Biochemist: The target is a bacterial DUF2283 domain-containing protein, or possibly one domain of it. Its sequence is MRLHVAQEADALYLRLDDSKIVESEEVSPGIVLDFNADNQVVGVEFLHLSRRTPSVETEKLVFETVPSVAAR

Our starting antibody Fv is VH: QVQLVQSGAEVKKPGSSVKVSCKASGGNLNDYVFSWVRQAPGQGLEWMGGIIYSDRTTNYAQKFQGRVTITADESSAYMELSSLRSEDTAVYYCATGYEYSSPGTFFYWGQGTLVTVSS VL: DIQMTQSPSTLSASVGDRVTITCRASQNVYTALAWYQQKPGKAPNLLIYKASILFTGVPSRFSGSGSGTEFTLTISSLQPDDLATYYCQQDYKGITFGQGTKVEVK

Modelled complex:
Amino acid sequence: MRLHVAQEADALYLRLDDSKIVESEEVSPGIVLDFNADNQVVGVEFLHLSRRTPSVETEKLVFETVPSVAAR
Amino acid sequence: QVQLVQSGAEVKKPGSSVKVSCKASGGNLNDYVFSWVRQAPGQGLEWMGGIIYSDRTTNYAQKFQGRVTITADESSAYMELSSLRSEDTAVYYCATGYEYSSPGTFFYWGQGTLVTVSS
Amino acid sequence: DIQMTQSPSTLSASVGDRVTITCRASQNVYTALAWYQQKPGKAPNLLIYKASILFTGVPSRFSGSGSGTEFTLTISSLQPDDLATYYCQQDYKGITFGQGTKVEVK
Repeated sequence: MRLHVAQEADALYLRLDDSKIVESEEVSPGIVLDFNADNQVVGVEFLHLSRRTPSVETEKLVFETVPSVAAR
Repeated sequence: QVQLVQSGAEVKKPGSSVKVSCKASGGNLNDYVFSWVRQAPGQGLEWMGGIIYSDRTTNYAQKFQGRVTITADESSAYMELSSLRSEDTAVYYCATGYEYSSPGTFFYWGQGTLVTVSS
Repeated sequence: DIQMTQSPSTLSASVGDRVTITCRASQNVYTALAWYQQKPGKAPNLLIYKASILFTGVPSRFSGSGSGTEFTLTISSLQPDDLATYYCQQDYKGITFGQGTKVEVK
């Protein structure tokens, strides 16, 4: 899984896997879903980041996971 | 802000080679695919080939396979076209796409380099 | 190679007109399609990519639609600044451009 911030494009890309993007759809303004040939989402694009309210901080990324709880 | 600045115009004789450079500034070059697109006078656009900057993988249009070589260094991409003919007279553009989202879409273009092939 | 055929090859329209340019692919290219504008003596500029996504800074009078083999570029109200040649381009398999549509403003 890859996260790219292209500050020059005012965009953020989340790529879930390396399969080829063949279809794309802007599902709401500035949010694009990218699909492979099997109609699975393989990427999400966030466009016009600087115009969002509330604003998005792209120079700081916090990655948090919740620890697994032991199965009973 | 991404800028692509190409080398200057060239006049070449048939049978020779030309190497055009494309210096990139701004952005992260490892995110880019550099492509070369040419345009003969009064004609449309023709993709010649490209290079994935991160791993230097190249892909060439079949028409140019064997005559074109695309390379890159730490700041620039290069296109060399050999065995020049008069029909290779054209403006040569470099252009960039994003490897992970839109590798074949040309978001940023150089200013173009005129190559004239004449005897 | 996937052939891209544009129509019309040339069109002439008045300021304020709605202009539609079509692009047909010889095979399914899904939404792997871009539109470029080229003014005389200048490099092309990206307008639309992934068939319908407007590139940053492009005026909202430009829009793109279609998927598969048939695509359209629409200029909702033609402006004098839109005098240019327009190219479609697929990148599903290889990279090929349409032959261009020259737009003249009356």

Where is the site?

Structural biologist: Mostly on strands, including target H4, A6, Y13, R15, V22 to S24, D34 and E45, plus helical E8 and A9 and loop residue K20. Numbering is sequential along each chain, not an antibody scheme. Every structure and outcome here is predicted rather than measured.

Biochemist: Say we combine heavy-chain Y32F with light-chain A32V and L33F. Gain, loss or no real change?

Structural biologist: A predicted gain, making this the parent sequence. Light-chain V32 packs against target V22, which alanine only grazed. Heavy-chain F32 gives up a hydrogen bond to target E8, and light-chain position 33 stays off the target. Better hydrophobic packing may help, but no substitution is isolated.

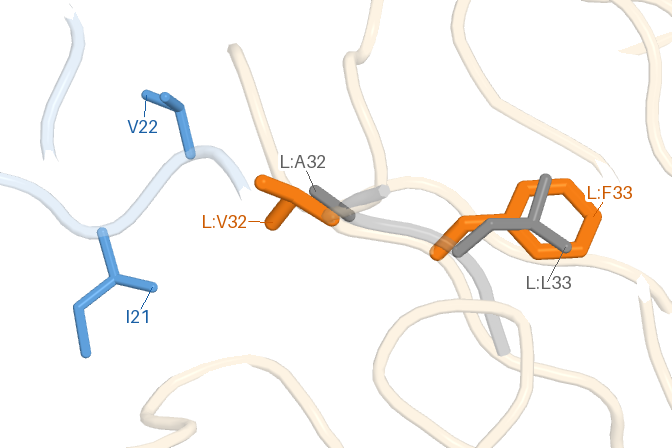
Light-chain A32V and L33F near target I21 and V22, with old side chains gray, new ones orange and target residues blue. The close-ups each come from a single predicted structure, whose polar contacts are dashed; some don't hold up in repeat predictions, and the text doesn't count them.

Biochemist: What is expected of heavy-chain G27I, Y98Q and Y100T?

Structural biologist: Binding is likely impaired relative to the parent. In CDR-H3, Y98 rested against target A6 and hydrogen-bonded to E8; glutamine hardly reaches either. T100 loses the tyrosine's packing on target H4 and hydrogen bonds to R2 and Y13. I27's added contact with target E8 apparently cannot compensate.

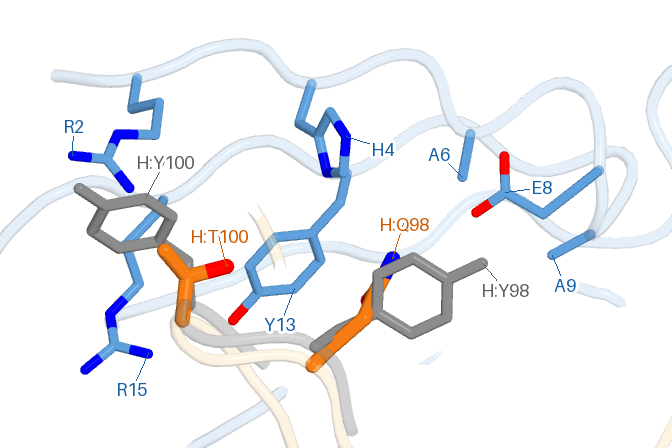
Heavy-chain Y100T and Y98Q around target R2, H4, A6, E8, Y13 and R15.

Biochemist: How do heavy-chain Y98M and Y100N affect the bound state?

Structural biologist: It is strongly destabilised in the model. M98 makes no lasting contact, and N100 keeps only the backbone hydrogen bond to target R15. The tyrosines probably supply both broad packing surfaces and well-placed hydroxyls.

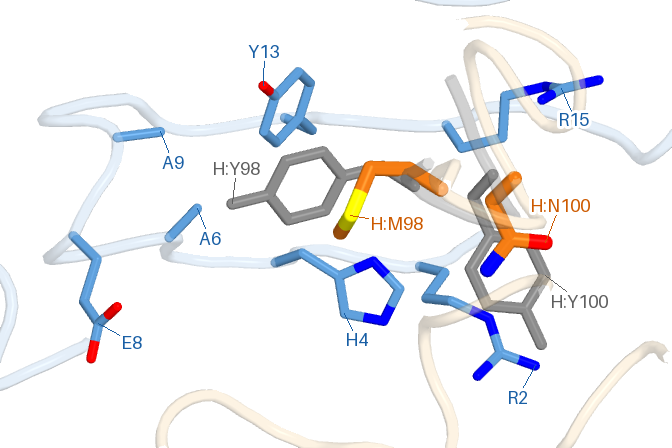
Heavy-chain Y100N and Y98M around target H4, A6, E8 and R15.

Biochemist: Gain or loss with heavy-chain G27D and Y100N, plus light-chain Y92F?

Structural biologist: A large predicted loss. N100 hydrogen-bonds to target R2 and R15 but lacks the ring's packing. D27 sits against target E8, possibly repelling it, and heavy-chain Y98 loses its bond there. F92 preserves the tyrosine's contacts, so I suspect the heavy-chain substitutions.

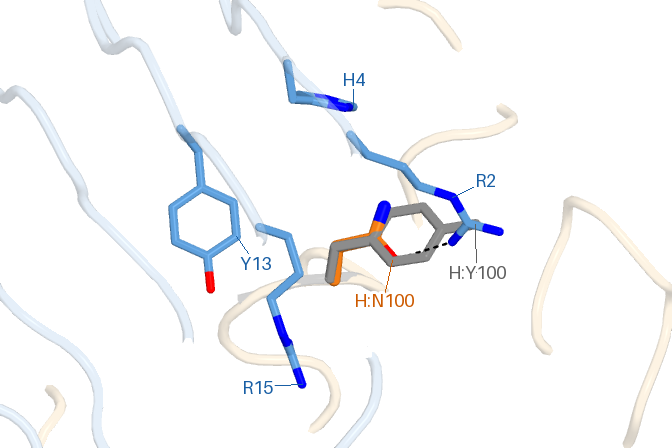
Heavy-chain Y100N near target R2, H4, Y13 and R15.

Biochemist: What about light-chain T56M and Y92Q?

Structural biologist: Predicted binding is comparable, and the parent stays. M56, in CDR-L2, packs against target A9, which threonine only brushed. Q92, in CDR-L3, keeps the backbone bond to target K20 but loses packing against K20 and V22. The effects may cancel.

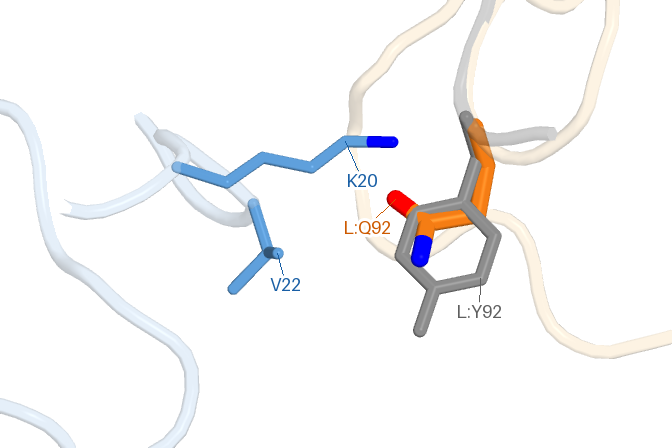
Light-chain Y92Q beside target K20 and V22.

Biochemist: What happens to the complex with heavy-chain Y98H and light-chain V32S and Y92K?

Structural biologist: It is predicted to be much less stable, with no reliable binding pose. The old residues contacted target A6, E8, K20 and V22. Putting polar side chains by V22 and a positive charge by K20 could hurt, but the new contacts are unknown.

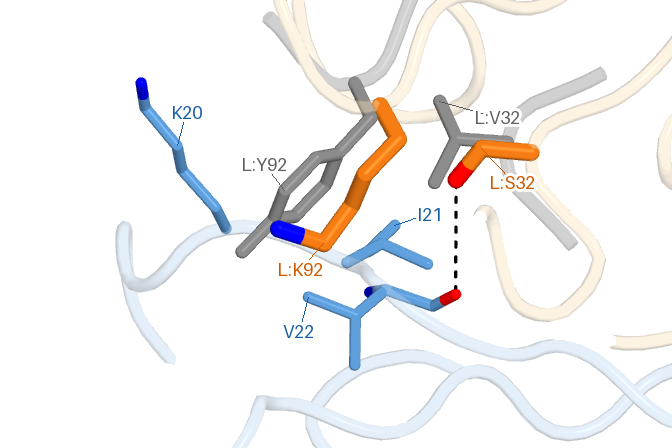
Light-chain Y92K and V32S near target K20, I21 and V22.

Biochemist: Do heavy-chain Y100W and Y108P bring a gain or a loss?

Structural biologist: A predicted loss. W100 packs against target H4, A6 and Y13 but leaves R2, while heavy-chain D31 loses its hydrogen bond to H4. P108 gives up packing on target E8 and may distort CDR-H3, so tryptophan need not be the cause.

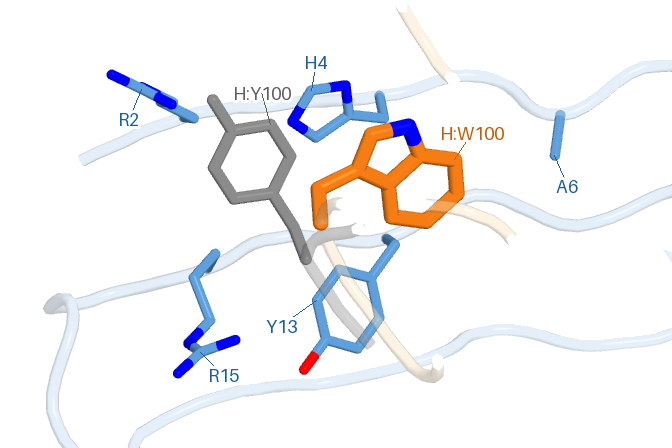
Heavy-chain Y100W among target R2, H4, A6, Y13 and R15.

Biochemist: How should light-chain T31Y and T56A compare with the parent?

Structural biologist: Likely weaker, by prediction. In CDR-L1, T31's hydroxyl hydrogen-bonds to the backbone of target V22 and S24. Tyrosine loses those bonds, keeping the backbone-to-backbone link with V22 and leaning on E23. A56 loses its faint contact with target A9 and H48.

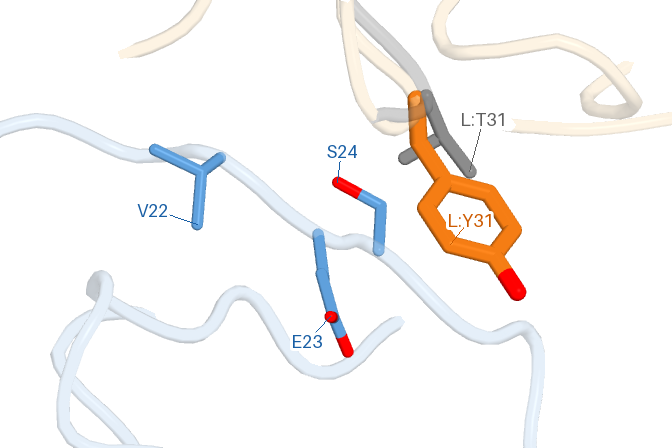
Light-chain T31Y alongside target V22, E23 and S24.

Biochemist: And the bound state with heavy-chain E99D and light-chain D91S?

Structural biologist: It is predicted to be stabilised, and this variant becomes the parent. Neither new residue holds a target contact, and D91 only skimmed target K20, so the effect seems indirect. Heavy-chain Y100 trades packing on target R2 for Y13, light-chain Y49 hydrogen-bonds to target E45, and light-chain I53 reaches target E26.

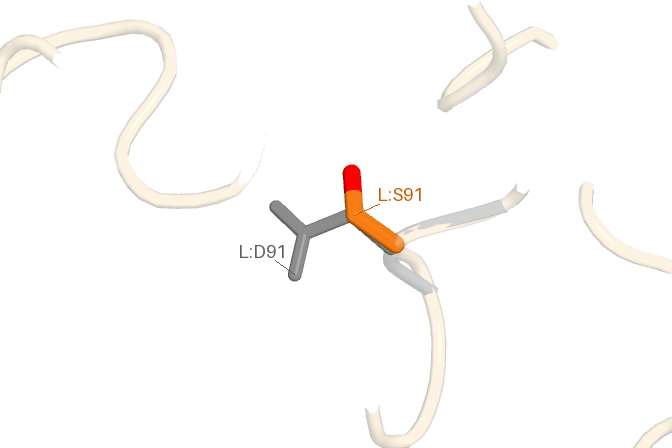
Light-chain D91S, with no target residue near enough to draw.

Biochemist: Say we make heavy-chain Y108K and light-chain T31R. Gain or loss?

Structural biologist: A computed loss. R31 packs against target E23 without forming a salt bridge and drops the side-chain bond to V22's backbone. K108 loses light contact with target E8 and A9. Positive charges near these glutamates apparently do not suffice.

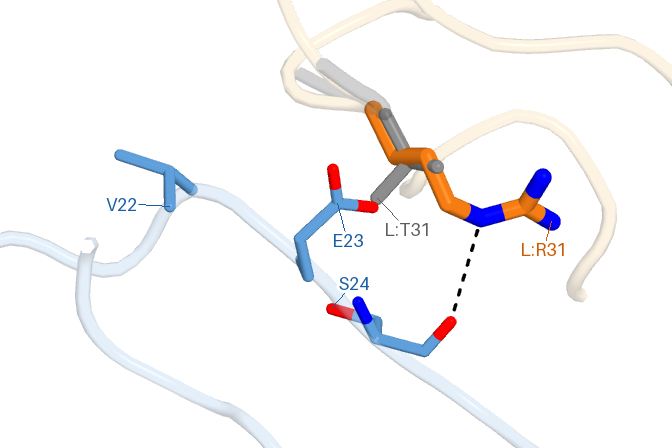
Light-chain T31R alongside target V22, E23 and S24.

Biochemist: What is the outlook for heavy-chain I52V and F107P with light-chain V32P?

Structural biologist: Predicted binding is greatly impaired. P32 still packs against target V22, and neither heavy-chain position has steady contact before or after. Heavy-chain Y98 loses its bond to target E8, but contacts explain little; the prolines may disturb loop shape.

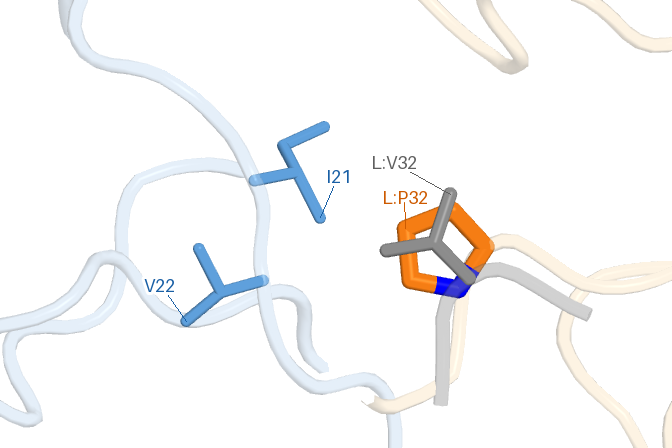
Light-chain V32P near target I21 and V22.

Biochemist: How does the complex respond to heavy-chain S101L with light-chain I53A and Y92T?

Structural biologist: The model destabilises it severely and finds no dependable pose. S101 sat against target Y13, where leucine may crowd. The smaller light-chain residues presumably sacrifice I53's packing on target E26 and V32, and Y92's on K20 and V22.

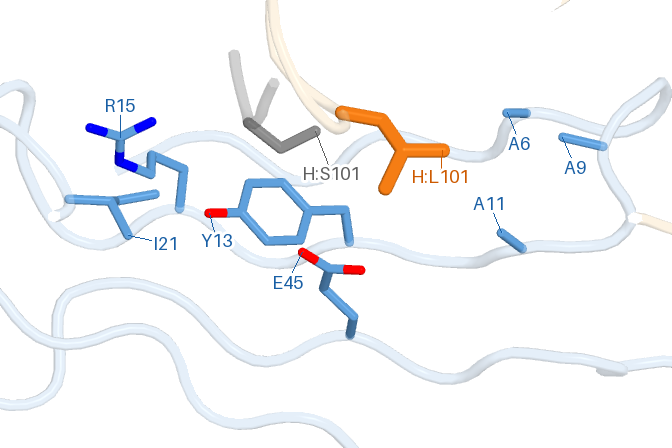
Heavy-chain S101L amid target A6, A9, Y13, R15 and E45.

Biochemist: Gain or loss from light-chain Y30F, T31I and Y92L?

Structural biologist: A large predicted loss, with the pose again uncertain. All three original residues contacted target V22. Isoleucine cannot make T31's hydroxyl bonds, so this stretch may need polar anchoring as well as hydrophobic cover.

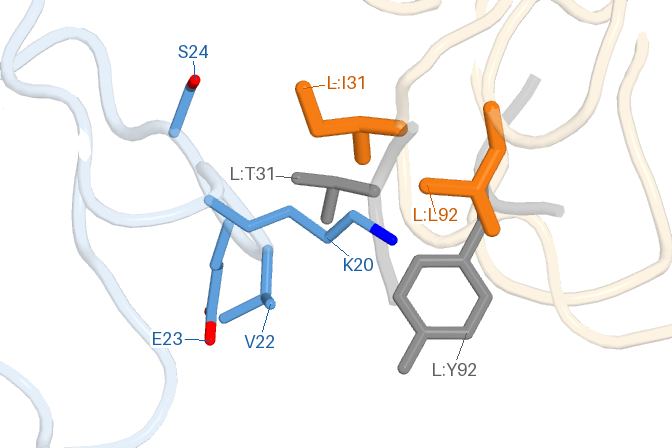
Light-chain T31I and Y92L near target K20, V22, E23 and S24.

Biochemist: What do you expect from light-chain T31Y and V32F?

Structural biologist: Much weaker predicted binding, with no trustworthy pose. T31Y still docked in an earlier parent, so phenylalanine may overfill the space where valine met target V22, though this is not tested alone.

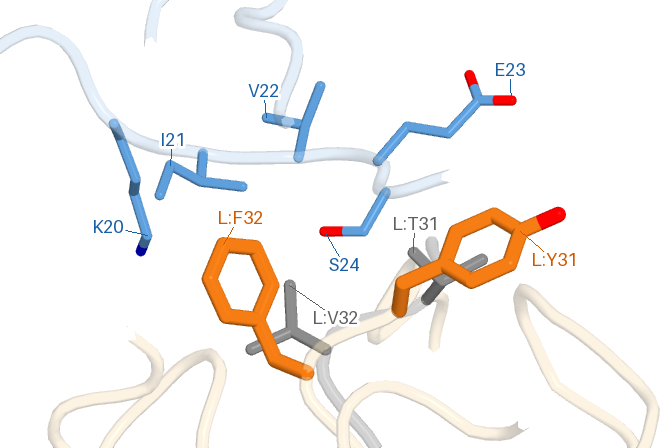
Light-chain T31Y and V32F beside target K20 to S24.

Biochemist: How do light-chain T56L and K93D affect the bound state?

Structural biologist: They stabilise it in the prediction, and both are kept. L56 packs against target A9 and D10, where threonine barely reached A9 and H48. Position 93 has no steady contact either way. Leucine's extra packing is plausible, but a charge effect from K93D remains possible.

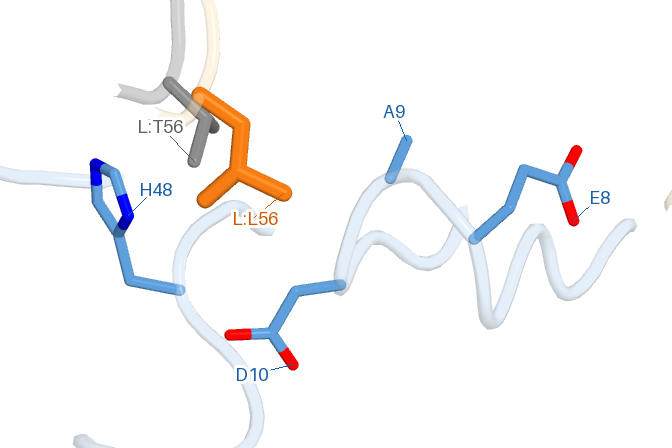
Light-chain T56L near target E8, A9, D10 and H48.

Biochemist: Which design is best overall?

Structural biologist: That last variant, carrying heavy-chain Y32F and E99D and light-chain A32V, L33F, T56L, D91S and K93D. Its modelled interface is confident, and its predicted binding far exceeds the start's. Its sequence is VH: QVQLVQSGAEVKKPGSSVKVSCKASGGNLNDFVFSWVRQAPGQGLEWMGGIIYSDRTTNYAQKFQGRVTITADESSAYMELSSLRSEDTAVYYCATGYDYSSPGTFFYWGQGTLVTVSS VL: DIQMTQSPSTLSASVGDRVTITCRASQNVYTVFAWYQQKPGKAPNLLIYKASILFLGVPSRFSGSGSGTEFTLTISSLQPDDLATYYCQQSYDGITFGQGTKVEVK

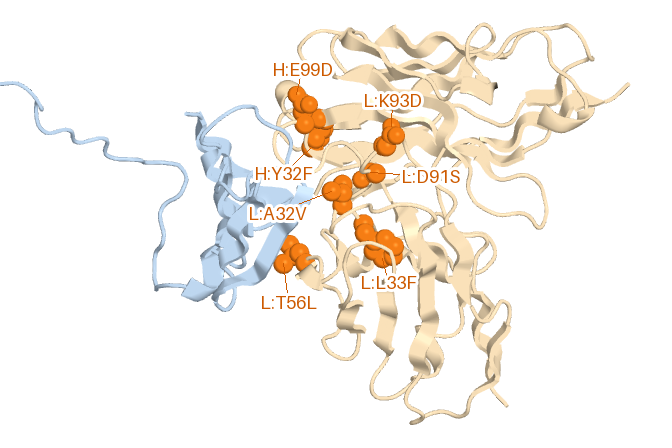
The final complex, target pale blue and binder pale orange, with side chains changed from the start as orange spheres.

Biochemist: So what does this target want from a binder?

Structural biologist: The predictions favor heavy-chain tyrosines at 98, against target A6 and E8, and at 100, against H4 and Y13, with a small serine at 101. Around target V22, they favor light-chain Y30, V32 and Y92, with T31 hydrogen-bonding to the strand's backbone. Light-chain K50, never varied, forms salt bridges with target D34 and E45, while I53 and L56 add hydrophobic packing.

With the caveat that substitutions always came in groups, the predictions argue against replacing those heavy-chain tyrosines, enlarging light-chain 31, putting serine or an aromatic ring at light-chain 32, and introducing prolines into these loops.